Interviewer: The target is a toxin from Oricola sp.: MAKYQFSKLAERDLEDIADYTVMNFGVFKTREYKALLIQSAKTAANFPSIGRPYTTEHGRIFQRFNVGRHVLFYQPTEQGIFIVRVLHLMMDFDQYLD

The starting antibody Fv, numbered sequentially along each chain, is: VH: QVQLQQSGAELVRPGTSVKISCKASGYFANYYFIGWVKQRPGHGLEWIGDILLILDMTNYNEKFKGKATLTADTSSSTAYMQLSSLTSEDSAVYFCATGSALTGYWGQGTTLTVSS VL: DIQMTQSSSSFSVSLGDRTTITCKASEDINKYLAWFQQKPGNAPRLLISGASRLQTGVPSRFSGSGSGKDYTLSITSLQTEDVATYYCQQYLSFKPTFGGGTKLEIK

Backbone model:
């Protein structure tokens, strides 16, 4: 079983997404959407090539996987993946990845 | 890449209903919000609502509640929009788009003509 | 709802010239602003997101700027294929809204 781990910043990203989603969709839909984001991380851990490469202006390389209105940014590890950030798909990603 | 294919043009009578489809293809197409946009000449673009296919999670513009109903079939990765109680004001081109148009993947448009 | 206003409905501009299209939001949208190009008979095409982030495959003669309520799309060295209607869109809220569009013509 491939491993996946969220960074401290990515955990906060998930909390912020949940807070915003509750205001617009209520608690039940928020739980479903958060579960989808977590399940998508599991999927990426088992199939790390599912993401598309993303290179920042400063040359850092990540994989990105779009889910809903958000993007999982991750890097492969020996045993799976490390999720660096979970950002809204229209954010200026480099400000949050460099 | 996501590709969106919409159903063909419709010519219908006032007072009827119509259902327009938007089939998404590509890896993990069910993970996308599919949004719907109305365009009439002289009225620009109006967002109707969107649906996240895998969760059947919907969000509507209040203006279109009661007019539009969004549904999805996850097994075929297809979003549907039903427009009810049609009037000439509903004659327009209707587009579907990923992420409520935020990712830049749009369907080709479906022309609806409501005519007696 | 957040209203998006494009004050000019149309421009006539010469080939090779620079032009700007403006868009004003009714409240601060914190650069959650997209620009679209639409040619007759086609779906809109995303050019710019985040007020200034140029999308892949969009020519570098397009640029975006702005913050708060006020945003601009600039086209340098105008080409014939740039004849289109340009829409701004805010996506700060779950209810995205579009500007009325600005039609760009060659003269």
């Amino acid at each position: 079983m491939a491993k996946y781990q969220f960074s401290k910043l990515a955990e906060r990203d998930l909390e912020d997404i949940a807070d915003y989603t509750v205001m617009n969709f209520g608690v039940f839909k928020t739980r479903e959407y958060k579960a989808l984001l977590i399940q998508s991380a599991k999927t990426a851990a088992n199939f790390p090539s599912i993401g598309r490469p993303y290179t920042t202006e400063h040359g850092r390389i990540f994989q990105r996987f779009n889910v809903g209105r958000h993007v999982l940014f991750y890097q492969p590890t020996e045993q799976g993946i490390f999720i660096v950030r979970v950002l809204h798909l229209m954010m200026d990603f480099d400000q949050y990845l460099d | 890449q996501v590709q969106l294919q919409q159903s063909g043009a419709e010519l219908v009578r006032p007072g009827t209903s119509v259902k327009i489809s938007c089939k998404a293809s590509g890896y993990f197409a069910n993970y996308y919000f599919i949004g719907w946009v109305k365009q009439r000449p002289g009225h620009g673009l109006e967002w109707i609502g969107d649906i996240l296919l895998i969760l059947d999670m919907t969000n509507y513009n209040e203006k279109f509640k009661g007019k539009a109903t969004l549904t999805a079939d996850t097994s075929s990765s297809t979003a549907y929009m039903q427009l009810s109680s049609l009037t000439s004001e509903d004659s327009a081109v209707y587009f579907c788009a990923t992420g409520s148009a935020l990712t830049g993947y749009w369907g080709q448009g479906t022309t609806l003509t409501v005519s007696s | 709802d957040i209203q998006m206003t494009q004050s000019s409905s149309s421009f006539s501009v010469s080939l090779g010239d620079r032009t700007t299209i403006t868009c004003k939001a009714s409240e601060d949208i914190n650069k959650y602003l997209a620009w679209f190009q639409q040619k007759p008979g086609n779906a809109p095409r995303l050019l710019i997101s985040g007020a200034s982030r140029l999308q892949t495959g969009v020519p570098s003669r397009f640029s975006g700027s702005g913050s708060g309520k006020d945003y601009t799309l600039s086209i340098t060295s105008l080409q014939t294929e740039d004849v289109a209607t340009y829409y701004c869109q805010q996506y700060l809220s779950f209810k995205p809204t579009f500007g009325g569009g600005t039609k760009l013509e060659i003269k």

Designer: All structures and effects here are computed predictions, not measurements.

Interviewer: The first candidate has asparagine in place of VH Phe28, glycine in place of VH Tyr31 and leucine in place of VL Pro96. What happens?

Designer: It is predicted to bind far more weakly than the start, which remains the baseline. Phe28 rests against the toxin's Ile50 and Phe65, and Tyr31 against its Leu36 and Val67. Removing both rings may cost that hydrophobic cover, but the candidate cannot be placed reliably.

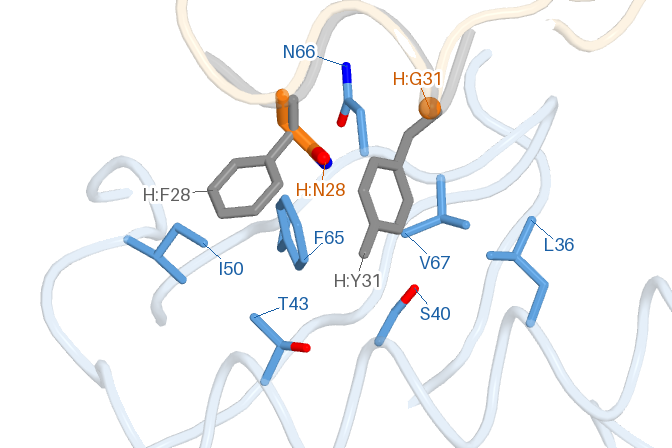
Asparagine in place of VH Phe28 and glycine in place of VH Tyr31, overlaid on the earlier pose, with old side chains gray, new ones orange and toxin residues including Leu36, Ile50 and Phe65 blue. Throughout, dashed lines are the polar contacts of just the one model drawn; a bond that most other predictions lack is treated as absent in the text.

Interviewer: What about tryptophan in place of VL Phe94?

Designer: That is expected to enhance affinity greatly, and it becomes the baseline. Phenylalanine at this CDR-L3 position meets toxin Tyr20, Asn24, Phe25 and Arg69. Tryptophan keeps those, reaches Thr21, Tyr33 and His70 too, and adds backbone hydrogen bonds with Tyr20 and Arg69. Its larger ring probably fills the site better.

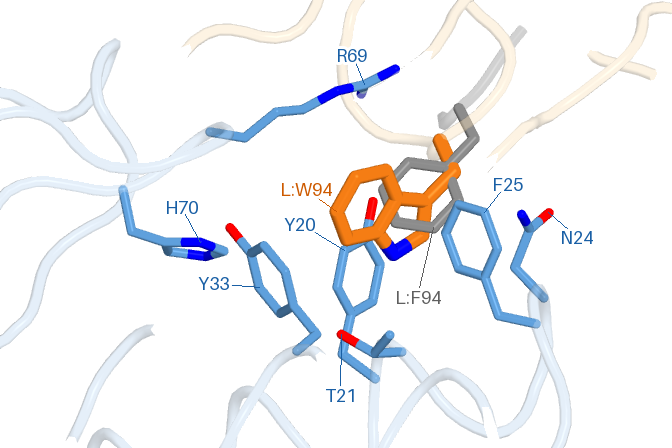
Tryptophan in place of VL Phe94, among toxin Tyr20, Phe25, Tyr33 and Arg69.

Interviewer: And histidine in place of VH Phe33, leucine in place of VH Ser100 and valine in place of VL Arg53?

Designer: Together they are predicted to be very harmful. In the baseline, Phe33 lies against toxin Gly68 and Arg69, Ser100 hydrogen-bonds to that arginine, and Arg53 to the toxin's Met90 backbone. With no dependable new pose, the cause stays open.

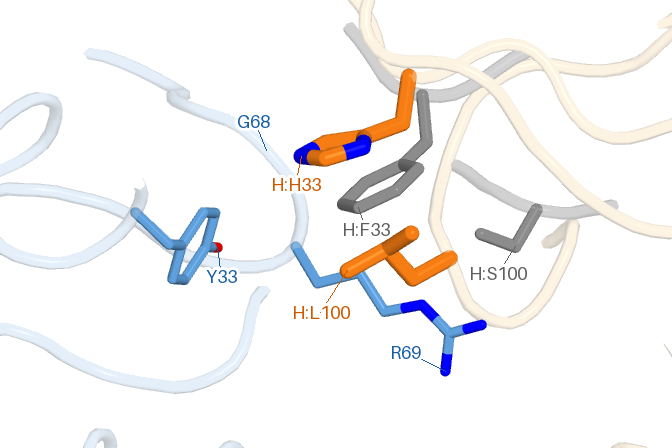
Histidine in place of VH Phe33 and leucine in place of VH Ser100, overlaid on the earlier pose near toxin Gly68 and Arg69.

Interviewer: How does tyrosine in place of VL Trp94 fare?

Designer: It is predicted to bind much more weakly. Of tryptophan's broad contacts, only toxin Asn24 remains, and VH Asn59, VH Ser100 and VL Arg53 lose hydrogen bonds. An aromatic ring alone is apparently insufficient.

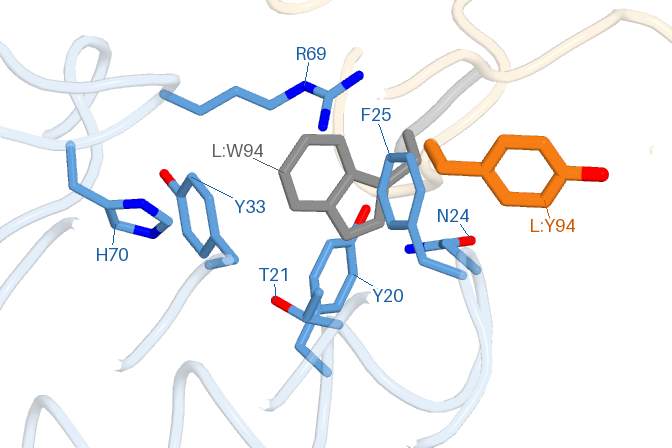
Tyrosine in place of VL Trp94, with toxin Tyr20, Asn24, Phe25 and Arg69.

Interviewer: And tryptophan in place of VH Asn59?

Designer: This mutation is expected to reduce affinity sharply. The CDR-H2 asparagine hydrogen-bonds to toxin Asn24 and touches Phe25, both also partners of VL Trp94. Another bulky ring might crowd that spot, though no trustworthy pose confirms it.

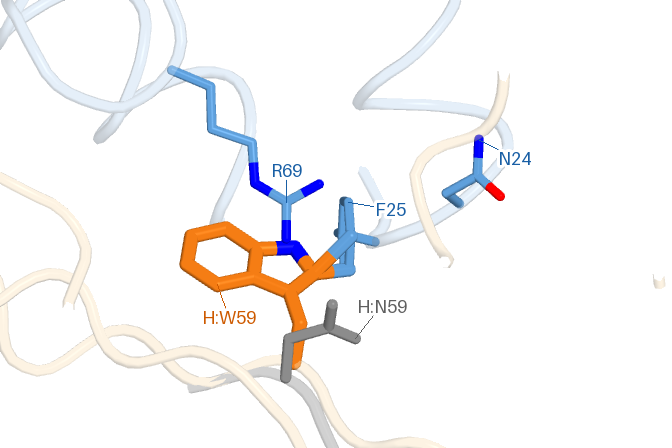
Tryptophan in place of VH Asn59, near toxin Asn24, Phe25 and Arg69.

Interviewer: What comes of leucine in place of VH Tyr31, glutamate in place of VH Ser100 and alanine in place of VL Tyr91?

Designer: The combination is predicted to be helpful and becomes the baseline. Leu31 keeps toxin Leu36, Phe65 and a backbone hydrogen bond with Gly68, but loses Val67. Glu100 gives up serine's bond to toxin Arg69. Ala91 keeps toxin Met90 but loses His88, while VL Tyr32 gains both, perhaps using the vacated room. No single mutation can take the credit.

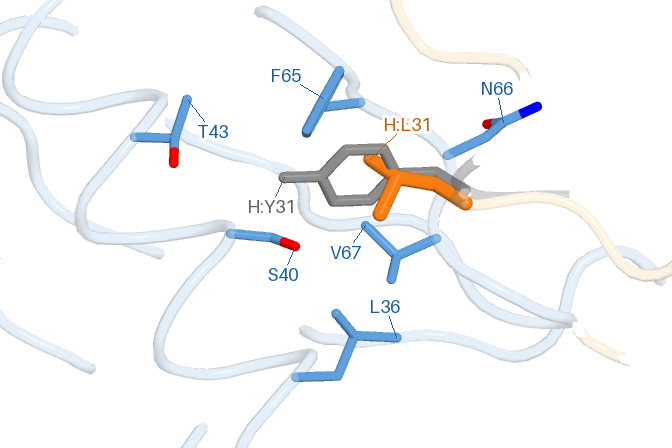
Leucine in place of VH Tyr31, beside toxin Leu36, Phe65 and Val67.

Interviewer: What about glycine in place of VH Phe33?

Designer: That is predicted to be very harmful. The ring covers toxin Gly68 and Arg69, whereas glycine only grazes Gly68. VH Glu100 now contacts the arginine, but seemingly cannot replace a broad, flat side chain.

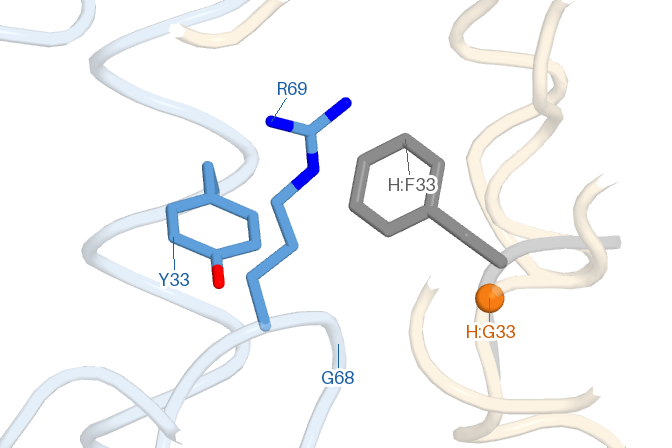
Glycine in place of VH Phe33, near toxin Tyr33, Gly68 and Arg69.

Interviewer: And valine in place of VH Leu31, aspartate in place of VL Tyr32 and isoleucine in place of VL Gly50?

Designer: This candidate is predicted to bind far more weakly. Val31 keeps the backbone bond but loses toxin Leu36 and Phe65. Asp32 retains toxin Met90 without His88 or Met91. Ile50 meets toxin Asp92, and VL Arg53 trades its bonds to the toxin backbone for a salt bridge with that aspartate. The lost packing plausibly outweighs these gains.

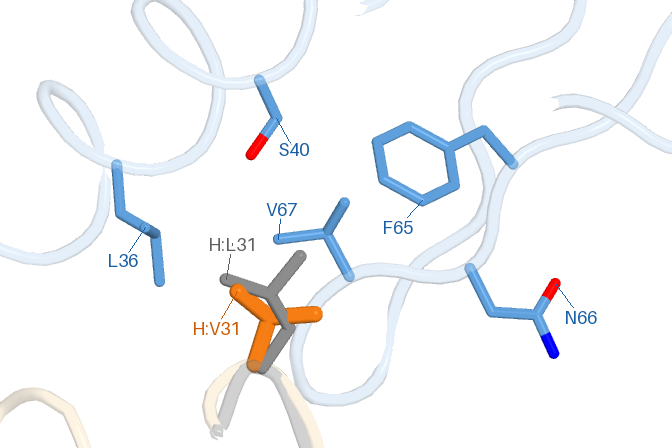
Valine in place of VH Leu31, with toxin Leu36 and Phe65.

Interviewer: How about lysine in place of VH Tyr32?

Designer: It is expected to reduce affinity. This CDR-H1 tyrosine leans on toxin Asn66, which lysine hardly reaches. A flexible chain probably offers a poorer packing surface than a ring.

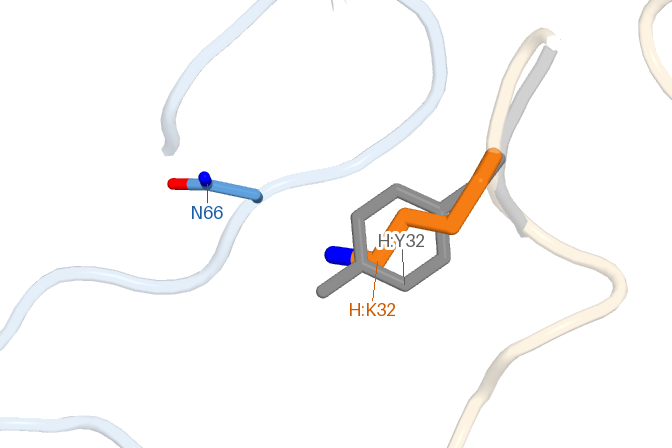
Lysine in place of VH Tyr32, beside toxin Asn66.

Interviewer: What follows from serine in place of VH Ala101, alanine in place of VH Thr103 and leucine in place of VL Pro96?

Designer: The candidate is predicted to bind more tightly, so all three enter the baseline. Leu96 presses against toxin Arg69, which proline only brushes. In CDR-H3, Ser101 just reaches toxin Leu89, and position 103 still has no stable contact. Elsewhere, VH Glu100 gains packing and a backbone hydrogen bond with toxin Asn66, and VL Ser49 meets toxin Met90. Better enclosure of the arginine may contribute, but the mutations' effects cannot be separated.

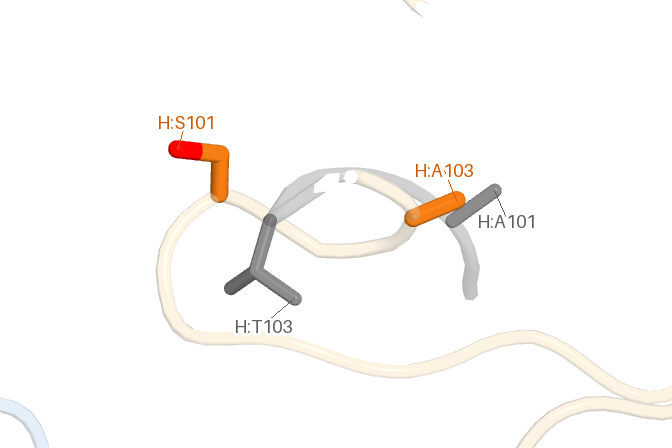
Serine in place of VH Ala101 and alanine in place of VH Thr103, with the old binder overlaid on the new pose and no toxin residue close enough to draw.

Interviewer: And tyrosine in place of VH Asp50, methionine in place of VH Leu52 and arginine in place of VL Ser49?

Designer: They are predicted to be strongly harmful. In the baseline, Asp50 forms a salt bridge with toxin Arg69, Leu52 touches toxin Tyr33, and framework Ser49 touches toxin Met90. Losing the charge pair could matter, but the new arrangement is too uncertain to tell.

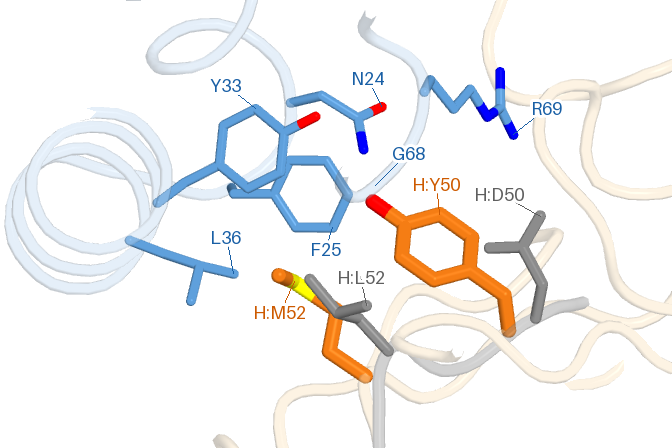
Tyrosine in place of VH Asp50 and methionine in place of VH Leu52, overlaid on the earlier pose near toxin Tyr33 and Arg69.

Interviewer: What about glutamate in place of VH Asp50?

Designer: It is predicted to be harmless, without benefit, so the baseline stands. The salt bridge to toxin Arg69 survives, although VL Trp94 loses toxin His70. Charge seems to matter more here than exact length.

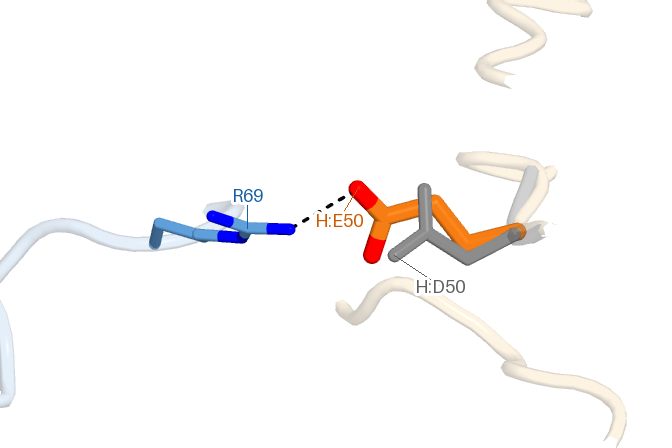
Glutamate in place of VH Asp50, beside toxin Arg69.

Interviewer: And arginine in place of VH Tyr32?

Designer: That candidate is predicted to bind more weakly. Like lysine, arginine only skims toxin Asn66, again suggesting that a long, positive chain substitutes poorly for the ring.

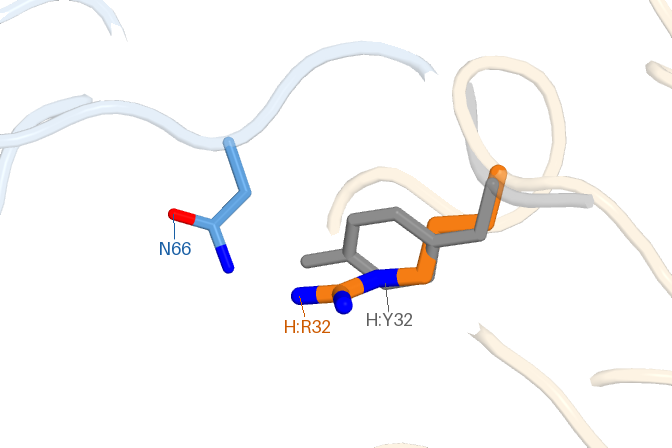
Arginine in place of VH Tyr32, beside toxin Asn66.

Interviewer: How do alanine in place of VH Thr58, aspartate in place of VH Glu100 and arginine in place of VL Leu92 fare?

Designer: They are expected to leave affinity about unchanged and are not kept. Either acid at 100 forms a salt bridge with toxin Arg52 and contacts Asn66. Position 58 stays marginal to toxin Phe25, and position 92 keeps its backbone bond to toxin Tyr20, which presumably needs no particular side chain.

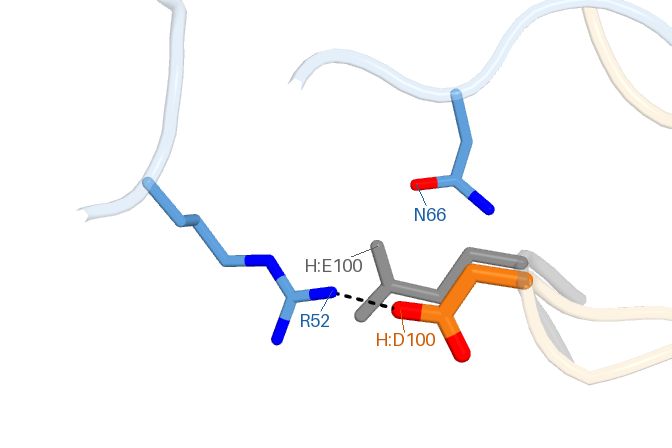
Aspartate in place of VH Glu100, with toxin Arg52 and Asn66.

Interviewer: And glycine in place of VH Asp56, serine in place of VL Ala91 and tyrosine in place of VL Leu92?

Designer: These are predicted to be harmless but no better, leaving the baseline unchanged. Gly56 drops a faint contact with toxin Lys29, Ser91 loosens the contact with toxin Met90, and Tyr92 preserves the backbone bond. VH Leu55 loses its bond to toxin Lys29 and its contact with Tyr33, apparently at little net cost.

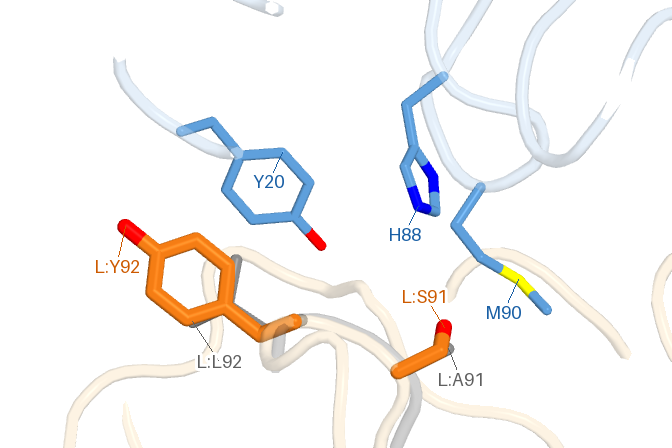
Serine in place of VL Ala91 and tyrosine in place of VL Leu92, near toxin Tyr20, His88 and Met90.

Interviewer: What does alanine in place of VH Leu52 do?

Designer: It is expected to reduce affinity greatly. Leucine reaches toxin Tyr33, while alanine holds no contact. VH Phe33 picks up that tyrosine, but VH Leu55 loses its bond to toxin Lys29 and VL Trp94 loses toxin His70. Leucine's bulk may also support its neighbours.

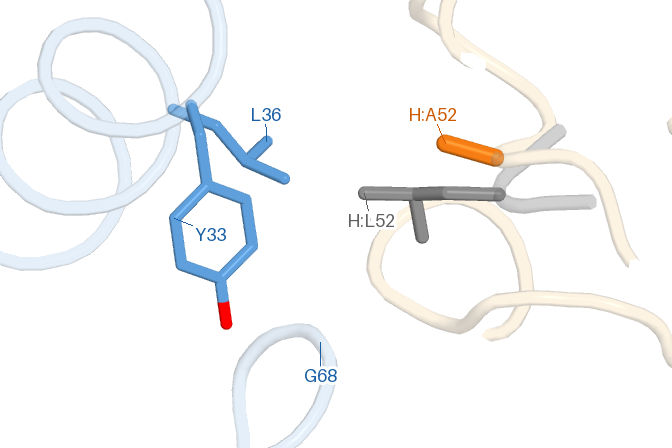
Alanine in place of VH Leu52, near toxin Tyr33 and Leu36.

Interviewer: And isoleucine in place of VH Phe28?

Designer: It is predicted to bind about as tightly, and phenylalanine stays. Isoleucine loses toxin Ile50 and scarcely meets Phe65, so that packing appears dispensable in this baseline.

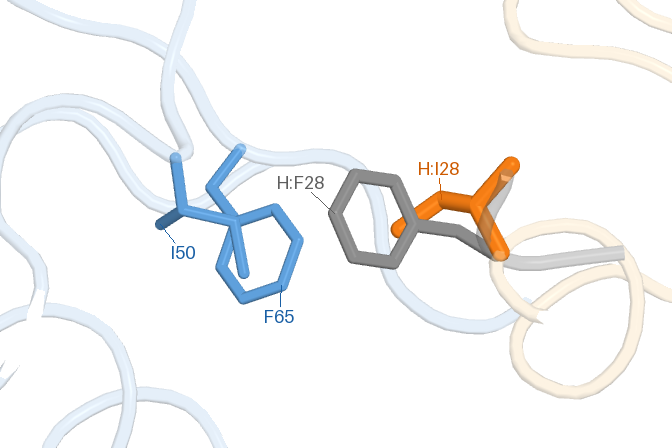
Isoleucine in place of VH Phe28, with toxin Ile50 and Phe65.

Interviewer: What about histidine in place of VH Thr58, methionine in place of VL Leu33 and glutamate in place of VL Trp94?

Designer: The set is predicted to be very harmful. His58 and Met33 remain peripheral. Glu94 forms a salt bridge with toxin Arg69 but loses Thr21, Tyr33 and His70, while VL Ser93 and Leu96 lose their hold on the arginine. Given the tyrosine result at 94, removing tryptophan is the likeliest cause.

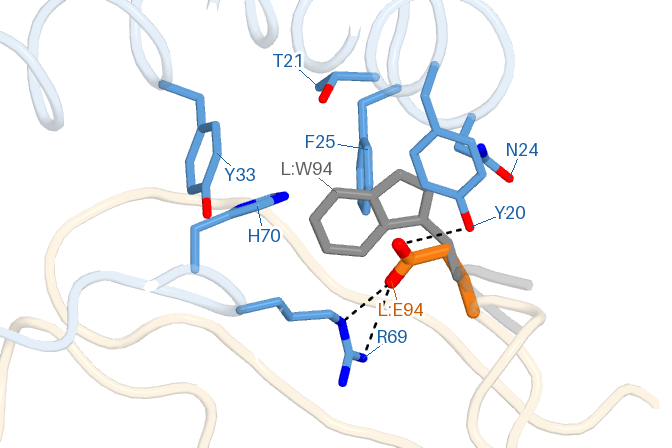
Glutamate in place of VL Trp94, among toxin Tyr20, Phe25, Arg69 and His70.

Interviewer: Which design comes out best overall?

Designer: The one carrying VH Leu31, Glu100, Ser101 and Ala103 with VL Ala91, Trp94 and Leu96, which is predicted to bind far more tightly than the start: VH: QVQLQQSGAELVRPGTSVKISCKASGYFANLYFIGWVKQRPGHGLEWIGDILLILDMTNYNEKFKGKATLTADTSSSTAYMQLSSLTSEDSAVYFCATGESLAGYWGQGTTLTVSS VL: DIQMTQSSSSFSVSLGDRTTITCKASEDINKYLAWFQQKPGNAPRLLISGASRLQTGVPSRFSGSGSGKDYTLSITSLQTEDVATYYCQQALSWKLTFGGGTKLEIK

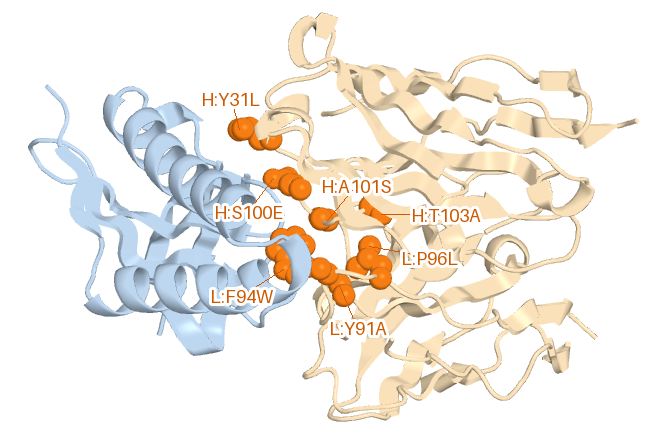
The whole final complex, with the toxin pale blue, the antibody pale orange and side chains that differ from the start as orange spheres.

Interviewer: What does this toxin want from a binder?

Designer: The predictions favor surrounding its Arg69 and the nearby aromatic residues. That means tryptophan at VL 94, phenylalanine at VH 33, either acid at VH 50, leucine's hydrophobic bulk at VH 52 and a compact, hydrogen-bonding asparagine at VH 59. They also favor tyrosine at VH 32 against toxin Asn66.

Evidence from combined mutations supports leucine at VH 31 and VL 96, an acid at VH 100 facing toxin Arg52, and a small VL 91 with VL Tyr32 covering toxin His88 and Met90. VH 28 and VL 92 look tolerant. The predictions argue against shrinking VL Trp94, VH Phe33 or VH Leu52, putting a large ring at VH 59, or placing a positive side chain at VH 32.